# Design review: a minibinder for a DUF4145 domain-containing protein

The target was a DUF4145 domain-containing protein from Katanobacteria.

Target sequence: MFNFLKKLFGPGLFSTITKHNLTSAEEESIKIAWARVENYLSISSPSSLRQAVVEADKIFDKALKSLVKGETMGERLKNAKNLFRDYRDYQDVWEAHKIRNAIVHEDSYEAPYFVTKEAISKFKKGLSDIGISV

Starting binder sequence: MTEREKAAVRAGIEALARVEFMAKLPLFPGLPSPNPPPTPDQRRRLRRTAAMARRGINALEELLQ

Predicted structure:
Amino acid sequence: MFNFLKKLFGPGLFSTITKHNLTSAEEESIKIAWARVENYLSISSPSSLRQAVVEADKIFDKALKSLVKGETMGERLKNAKNLFRDYRDYQDVWEAHKIRNAIVHEDSYEAPYFVTKEAISKFKKGLSDIGISV
Amino acid sequence: MTEREKAAVRAGIEALARVEFMAKLPLFPGLPSPNPPPTPDQRRRLRRTAAMARRGINALEELLQ
């Protein structure tokens, strides 16, 4: 509900937030957090790759929480569809989110290296589509 | 087996592991998705694909022993 956002940020700030742009502080926070994802990737151990995907998913949803309404990430992703430049990129972020959920629910099942790298690349491209260059 | 041949086998294992993982992904229950869940026929085909990939992995791993 847009009224909730107005209550949190006031009338003037609400119009800024609903323009599909993050504040400078929000964007910087996401960029700093994304550097941690890149660090986990460079380590490339199975546990670091799993953490990289988990963190990338969390960071993407942090951006979504500032841009769209929804009570779950799935709901926010559905509401963000039109923010993506390309429908394929939207579908790719959904797939990356499913990959994250699968590896979290199957603790003994490790995602292959290329699956992990692809998921992170999909989140990165999706961030660019919704206005955050990392 | 040469080191080049071993590297090729490892690359094949990685490719098949990707096939196996991606075939299993639509089969996870209760995960949010923009797409409808797979039909019973689609599920059978995905399970067959994953099983074929697993058999290929096992055969290639035996070469590295």
């Amino acid at each position: 509900m847009f009224n909730f956002l107005k209550k949190l940020f006031g009338p003037g700030l609400f119009s800024t937030i609903t323009k599909h742009n993050l504040t400078s502080a929000e964007e910087e926070s996401i960029k700093i957090a994304w550097a941690r994802v890149e660090n986990y990737l460079s380590i490339s151990s199975p546990s670091s790759l799993r953490q990289a995907v988990v963190e990338a998913d969390k960071i993407f949803d942090k951006a979504l929480k500032s841009l769209v309404k929804g009570e779950t990430m799935g709901e926010r992703l559905k509401n963000a569809k039109n923010l993506f430049r390309d429908y394929r990129d939207y579908q790719d972020v959904w797939e990356a989110h499913k990959i994250r959920n699968a590896i979290v629910h199957e603790d003994s099942y490790e995602a292959p290296y290329f699956v992990t790298k692809e998921a992170i690349s999909k989140f990165k491209k999706g961030l660019s589509d919704i206005g955050i260059s990392v | 087996m040469t080191e080049r041949e071993k590297a090729a086998v490892r690359a094949g294992i990685e490719a098949l592991a990707r096939v196996e993982f991606m075939a299993k992904l639509p089969l996870f229950p209760g995960l949010p998705s923009p797409n409808p869940p797979p039909t019973p026929d689609q599920r059978r085909r995905l399970r067959r694909t994953a099983a074929m990939a697993r058999r290929g992995i096992n055969a290639l791993e035996e070469l590295l022993q």

Nothing here was measured; every structure and every effect on binding is a computed prediction.

## Leucine 31 to aspartate

Honestly, the mutant swapping the binder's leucine 31 to aspartate looked like a wash in the predictions. This loop leucine had rested against the target's Asn101, and aspartate hydrogen-bonded to the same residue. Trading nonpolar contact for a polar bond apparently came out even, and the starting design remained the parent.

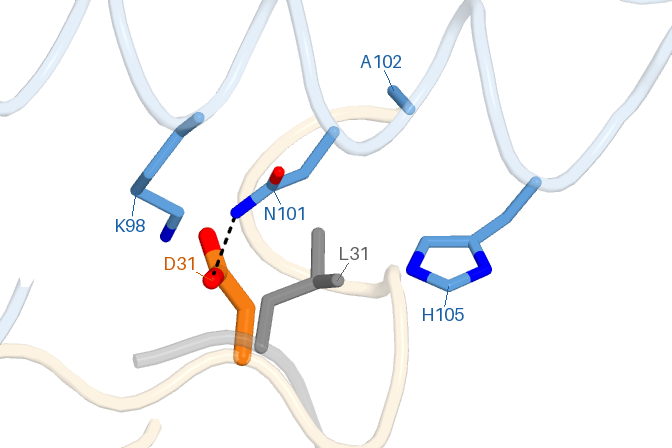
Binder leucine 31 to aspartate, with the old side chain gray, the new one orange, and target Lys98, Asn101, Ala102 and His105 blue. Here and below, any dashes link polar atoms that lie close in one sampled model; only those that persist from model to model count as bonds in the text.

## Leucine 25 to alanine

With the swap of leucine 25 to alanine in place, predicted binding was far weaker than for the parent. Leu25, in the binder's first helix, had packed against the target's Lys98 and Ile99. The mutant could not be placed reliably on the target, but a lone methyl group was probably too short to maintain that packing.

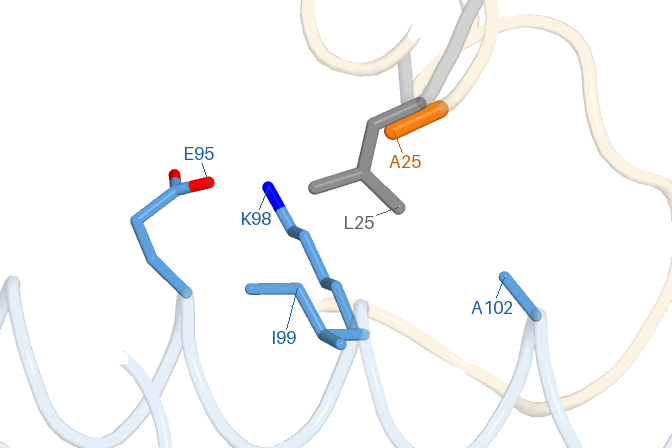
Leucine 25 to alanine, with target Glu95, Lys98, Ile99 and Ala102.

## Phenylalanine 21 to arginine and leucine 31 to phenylalanine

For the mutant combining phenylalanine 21 to arginine with leucine 31 to phenylalanine, predicted affinity decreased. The binder's helical Phe21 had covered the target's Ile99, Tyr109, Ala111, Pro112 and Val115, while its Leu31 touched target Asn101. No trustworthy arrangement emerged for the mutant. Putting a charge on that hydrophobic patch was a plausible cost, though neither swap was tested alone on this parent.

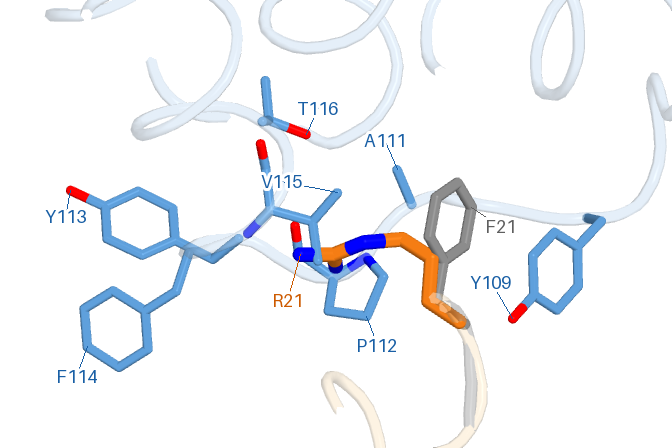
Phenylalanine 21 to arginine, laid onto the parent's pose, with target residues including Tyr109, Ala111, Pro112 and Val115.

## Proline 32 to glutamate

Once the swap of proline 32 to glutamate was in the sequence, predicted affinity was much higher. The loop proline had leaned on the target's Trp94; glutamate kept that contact and also reached target Gly74. Elsewhere, binder Arg18 gained packing against target Glu118, and binder Phe28 lost touch with target Glu106.

Glutamate formed no salt bridge, so the benefit may have come from its reach, a less constrained backbone, or both. This mutant became the parent.

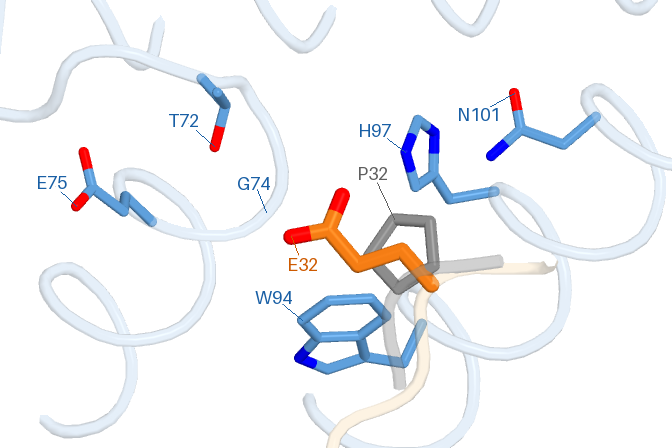
Proline 32 to glutamate, with target residues including Thr72, Gly74, Glu75 and Trp94.

## Arginine 18 to histidine and glutamate 32 to tryptophan

The computed verdict on arginine 18 to histidine plus glutamate 32 to tryptophan was strongly detrimental. In the binder's helix, Arg18 had packed against target Val115 and Glu118 and formed a salt bridge with the latter. Histidine made a hydrogen bond instead and lay against target Phe114 and Val115. In the binder's loop, Trp32 kept target Trp94 but met Lys78 in place of Gly74. Losing the salt bridge, replacing the loop glutamate with a bulky ring, or both could have been responsible.

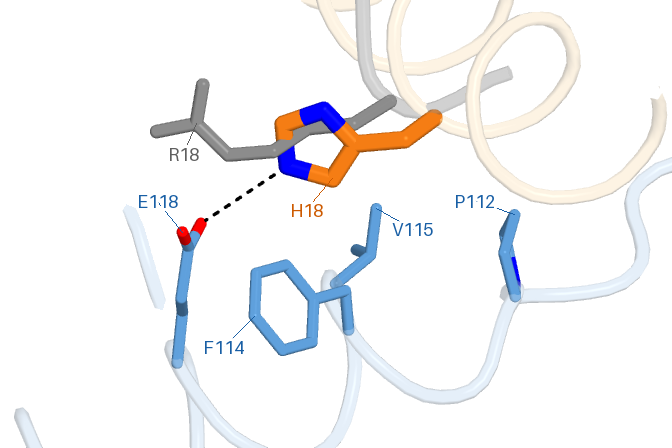
Arginine 18 to histidine, with target Pro112, Phe114, Val115 and Glu118.

## Serine 33 to leucine

Frankly, the serine 33 to leucine mutant looked like a large step backward in the predictions. In the parent's loop, Ser33 had both touched and hydrogen-bonded to the target's Lys98. Leucine is bulkier and has no hydroxyl, so it probably could not serve as the lysine's polar partner, although the mutant's placement was too uncertain to show this.

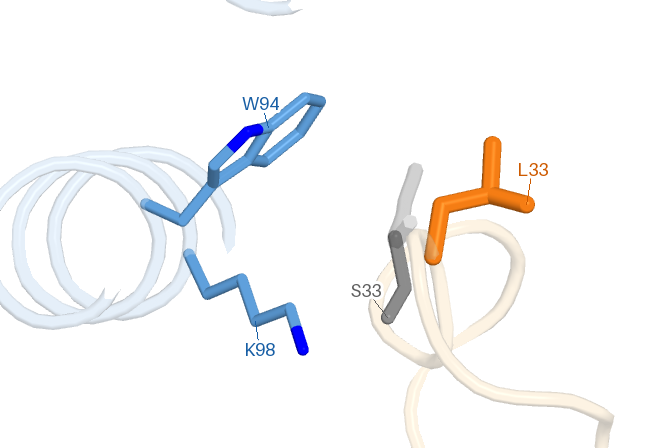
Serine 33 to leucine, with target Trp94 and Lys98.

## Methionine 22 to asparagine

With methionine 22 swapped to asparagine, modelled binding was much weaker than for the parent. Met22 had extended from the binder's helix to the target's Glu95, Ile99 and Val115. The mutant yielded no dependable model of the complex. A short polar amide was presumably a poor substitute for a flexible nonpolar chain on this largely hydrophobic surface.

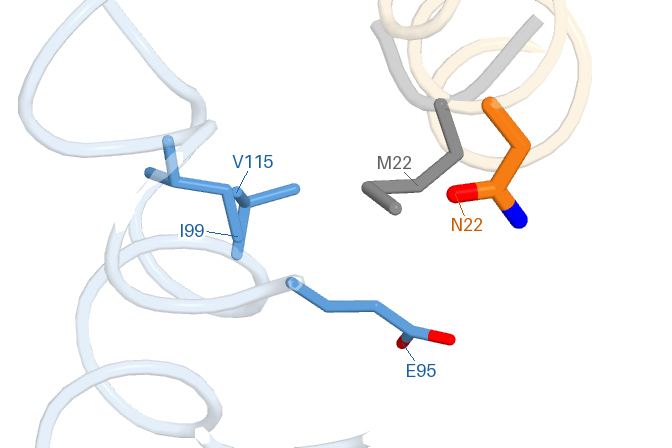
Methionine 22 to asparagine, with target Glu95, Ile99 and Val115.

## Proline 34 to lysine

The proline 34 to lysine mutant's predicted affinity fell sharply. The loop proline had sat against the target's Trp94, and lysine touched both Trp94 and Tyr90. The binder also gained hydrogen bonds from its Phe21 backbone to target Tyr109 and from its Glu32 to target Thr72, while its Phe28 regained target Glu106.

However, binder Ser33 lost its hydrogen bond to target Lys98, and binder Arg18 lost its packing against target Glu118. Proline's rigid ring may have held the loop in a shape worth more than the added contacts.

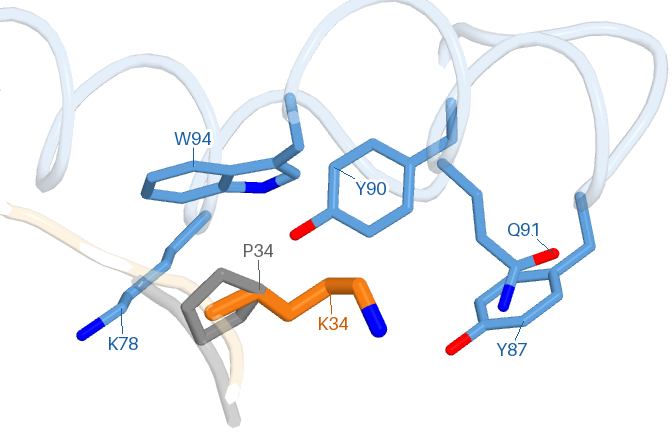
Proline 34 to lysine, with target residues including Tyr90, Gln91 and Trp94.

## Arginine 18 to tyrosine and phenylalanine 28 to arginine

Once arginine 18 to tyrosine and phenylalanine 28 to arginine were both in the sequence, predicted affinity was higher. The binder's Tyr18 replaced the salt bridge to target Glu118 with a hydrogen bond, kept the packing against Val115 and Glu118, and added Phe114. In the binder's loop, Phe28 had touched target Ala102 and Tyr109; arginine kept Ala102 and formed a salt bridge with Glu106. Binder Phe21 lost contact with target Ala111.

A ring tipped with a hydroxyl plausibly suited a hydrophobic patch with an acidic edge, as arginine suited a nearby glutamate, but neither swap could be credited alone. Both were carried into the new parent.

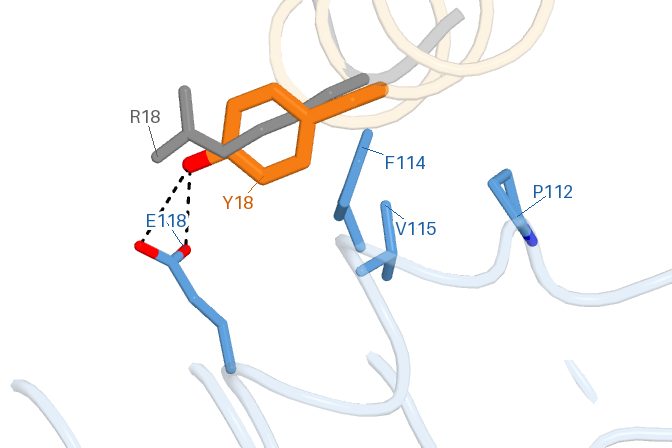
Arginine 18 to tyrosine, with target Pro112, Phe114, Val115 and Glu118.

## Leucine 31 to glutamine

The computed verdict on leucine 31 to glutamine was beneficial. In this parent the leucine lay against the target's Lys98, as did its replacement, and binder Pro34 gained contact with target Tyr90. A flexible polar side chain may have let the loop settle better, though the contacts at position 31 did not explain the gain. This mutant became the parent.

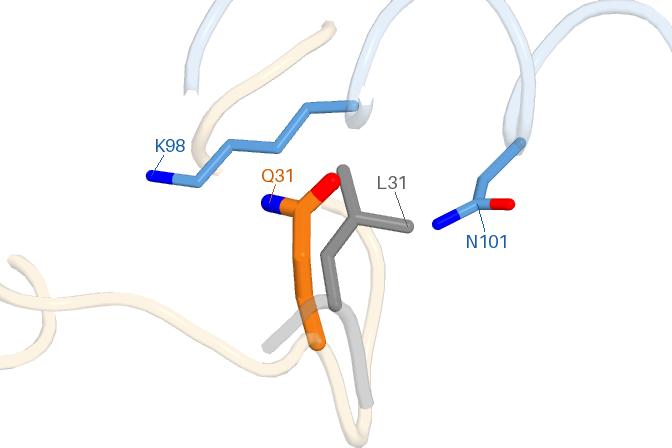
Leucine 31 to glutamine, with target Lys98 and Asn101.

## Glutamine 31 to tryptophan

Honestly, the glutamine 31 to tryptophan mutant looked like a step backward in the model. Where glutamine had packed against the target's Lys98, tryptophan only grazed it. Binder Glu32 lost target Gly74, and binder Ser33 lost its hydrogen bond to target Lys98, suggesting that the large ring displaced its loop neighbors.

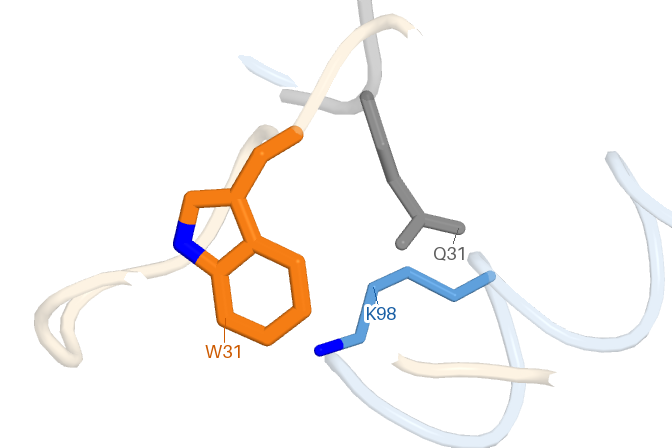
Glutamine 31 to tryptophan, with target Lys98.

## Glutamate 32 to arginine

With the swap of glutamate 32 to arginine in place, predicted binding was weaker than for the parent. Arginine stayed on the target's Trp94 and hydrogen-bonded to its Thr72, but gave up Gly74. That loss, or a positive charge near the target's Lys78, may have outweighed the new bond.

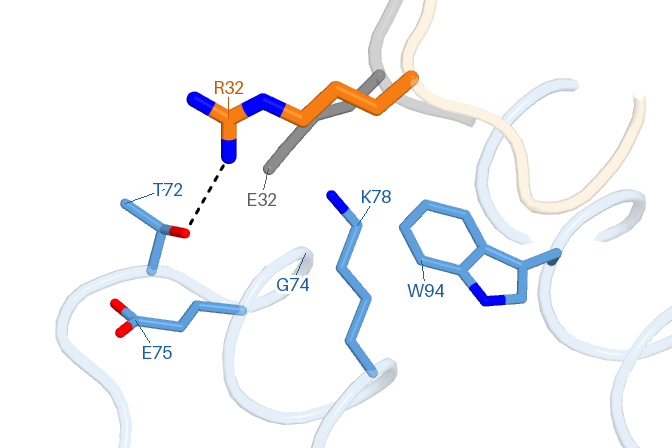
Glutamate 32 to arginine, with target Thr72, Gly74, Glu75, Lys78 and Trp94.

## Glutamate 14 to phenylalanine and asparagine 35 to glutamine

For the mutant pairing glutamate 14 to phenylalanine with asparagine 35 to glutamine, computed affinity decreased. Position 14, in the binder's helix, touched the target's Phe114 with either side chain. In the binder's loop, Asn35 had hydrogen-bonded to target Gln91, whereas the longer glutamine merely brushed Tyr87 and Gln91. The lost bond offered the simplest explanation, but the swaps were not separated.

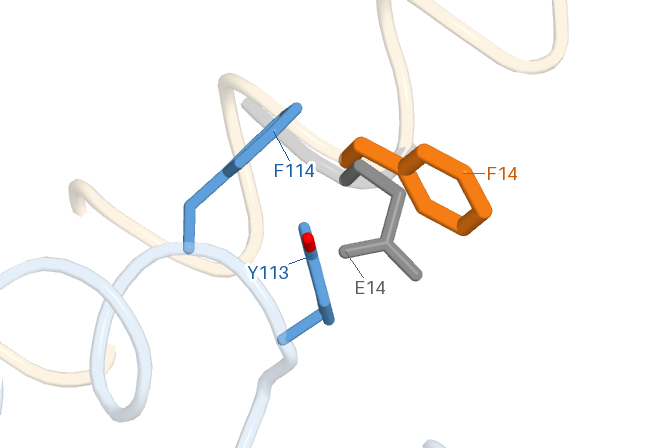
Glutamate 14 to phenylalanine, with target Tyr113 and Phe114.

## Glutamine 31 to histidine

Once glutamine 31 was swapped to histidine, predicted affinity was lower. Histidine preserved the packing against the target's Lys98, but binder Ser33 no longer hydrogen-bonded to that lysine. Polarity alone was apparently not enough, and even a small ring may have disturbed the loop.

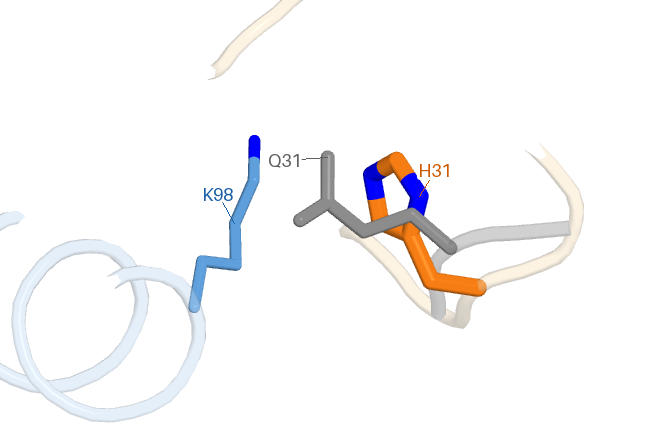
Glutamine 31 to histidine, with target Lys98.

## Glutamine 31 to phenylalanine

The modelled verdict on glutamine 31 to phenylalanine was detrimental. The ring reached beyond the target's Lys98 to its Trp94, His97 and Asn101. Yet binder Glu32 came away from target Gly74, and the hydrogen bond from binder Ser33 to target Lys98 disappeared again. Broader packing at one position seemed not to repay what its neighbors lost.

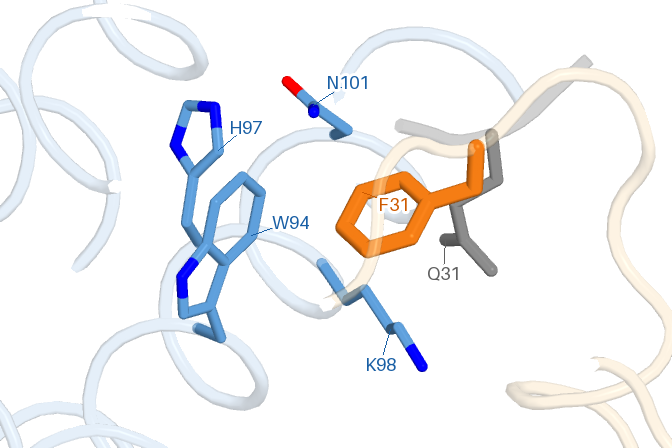
Glutamine 31 to phenylalanine, with target Trp94, His97, Lys98 and Asn101.

## Glutamate 32 to lysine

In the predictions, the glutamate 32 to lysine mutant frankly looked like a setback. Lysine retained the target's Trp94 but lost Gly74 and found no new partner. As with arginine, the missing contact or the reversed charge could have been the cause.

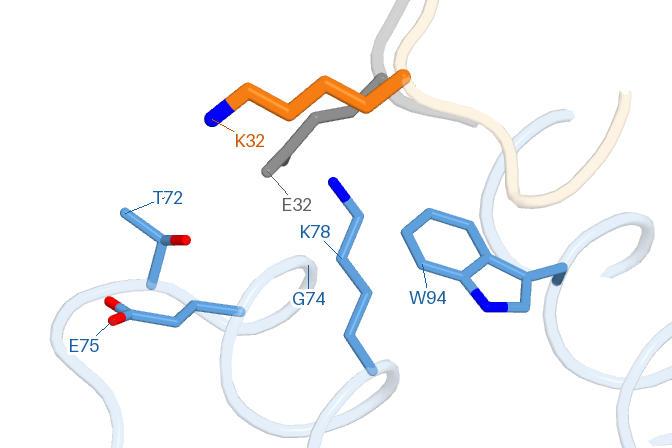
Glutamate 32 to lysine, with target Thr72, Gly74, Glu75, Lys78 and Trp94.

## Leucine 25 to tryptophan and glutamate 32 to aspartate

With leucine 25 to tryptophan and glutamate 32 to aspartate in place, predicted binding was far weaker than for the parent. Binder Trp25 kept the target's Lys98 and Ile99 and added Glu95, which binder Met22 stopped touching. Binder Asp32 formed a salt bridge with target Lys78 but left both Gly74 and Trp94. Crowding along the helix, the shorter acid's reduced reach, or both may have done the damage.

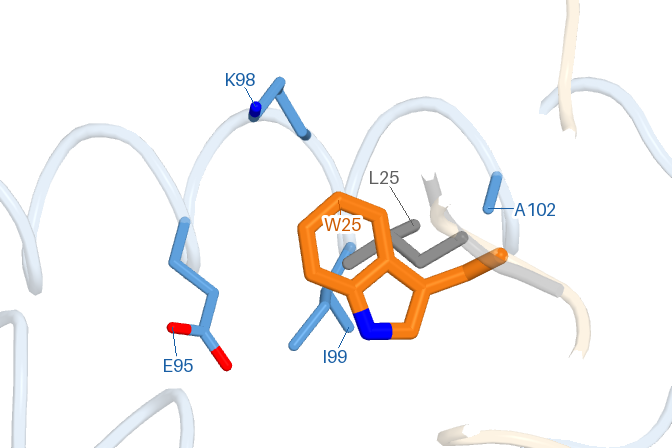
Leucine 25 to tryptophan, with target Glu95, Lys98, Ile99 and Ala102.

## The swaps carried forward

The best design overall was: MTEREKAAVRAGIEALAYVEFMAKLPLRPGQESPNPPPTPDQRRRLRRTAAMARRGINALEELLQ

It carried arginine 18 to tyrosine, phenylalanine 28 to arginine, leucine 31 to glutamine and proline 32 to glutamate. It was predicted to bind far better than the starting design, and its interface was modelled with confidence.

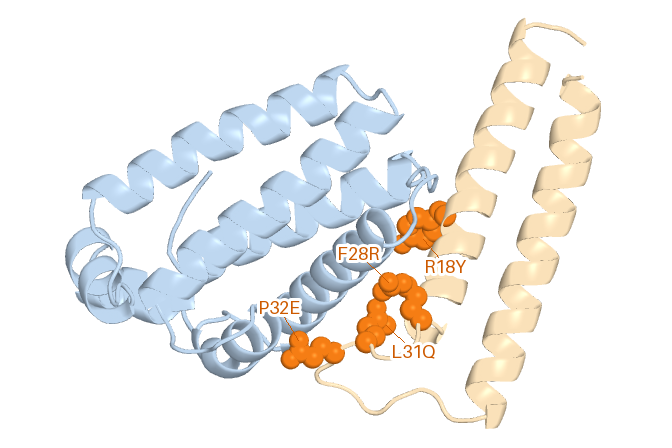
The whole final complex, with the target pale blue, the binder pale orange and the side chains that differ from the start as orange spheres.

## What the predictions favored

Along the binder's first helix, the predictions favored hydrophobic side chains, namely Phe21, Met22 and Leu25, over the target surface around Ile99 and Val115. Binder Glu14 and Ala17 extended that face to target Phe114 and Pro112. Binder Tyr18 and Arg28 were favored as a pair, although the arginine's salt bridge to target Glu106 was absent from the final model.

In the binder's loop, they favored a flexible neutral amide at 31 and glutamate at 32, spanning target Gly74 and Trp94. They also favored keeping the small hydroxyl of Ser33 for target Lys98, the ring of Pro34 for target Tyr90 and Trp94, and, less certainly, Asn35 for target Gln91.

The predictions argued against alanine at binder position 25, asparagine at 22, aromatic rings at 31, positive charges at 32 and 34, leucine at 33 and, tentatively, a charge at 21. Extra contacts were a poor guide on their own: every mutant that lost the hydrogen bond between binder Ser33 and target Lys98 was predicted to bind worse, whatever else it gained.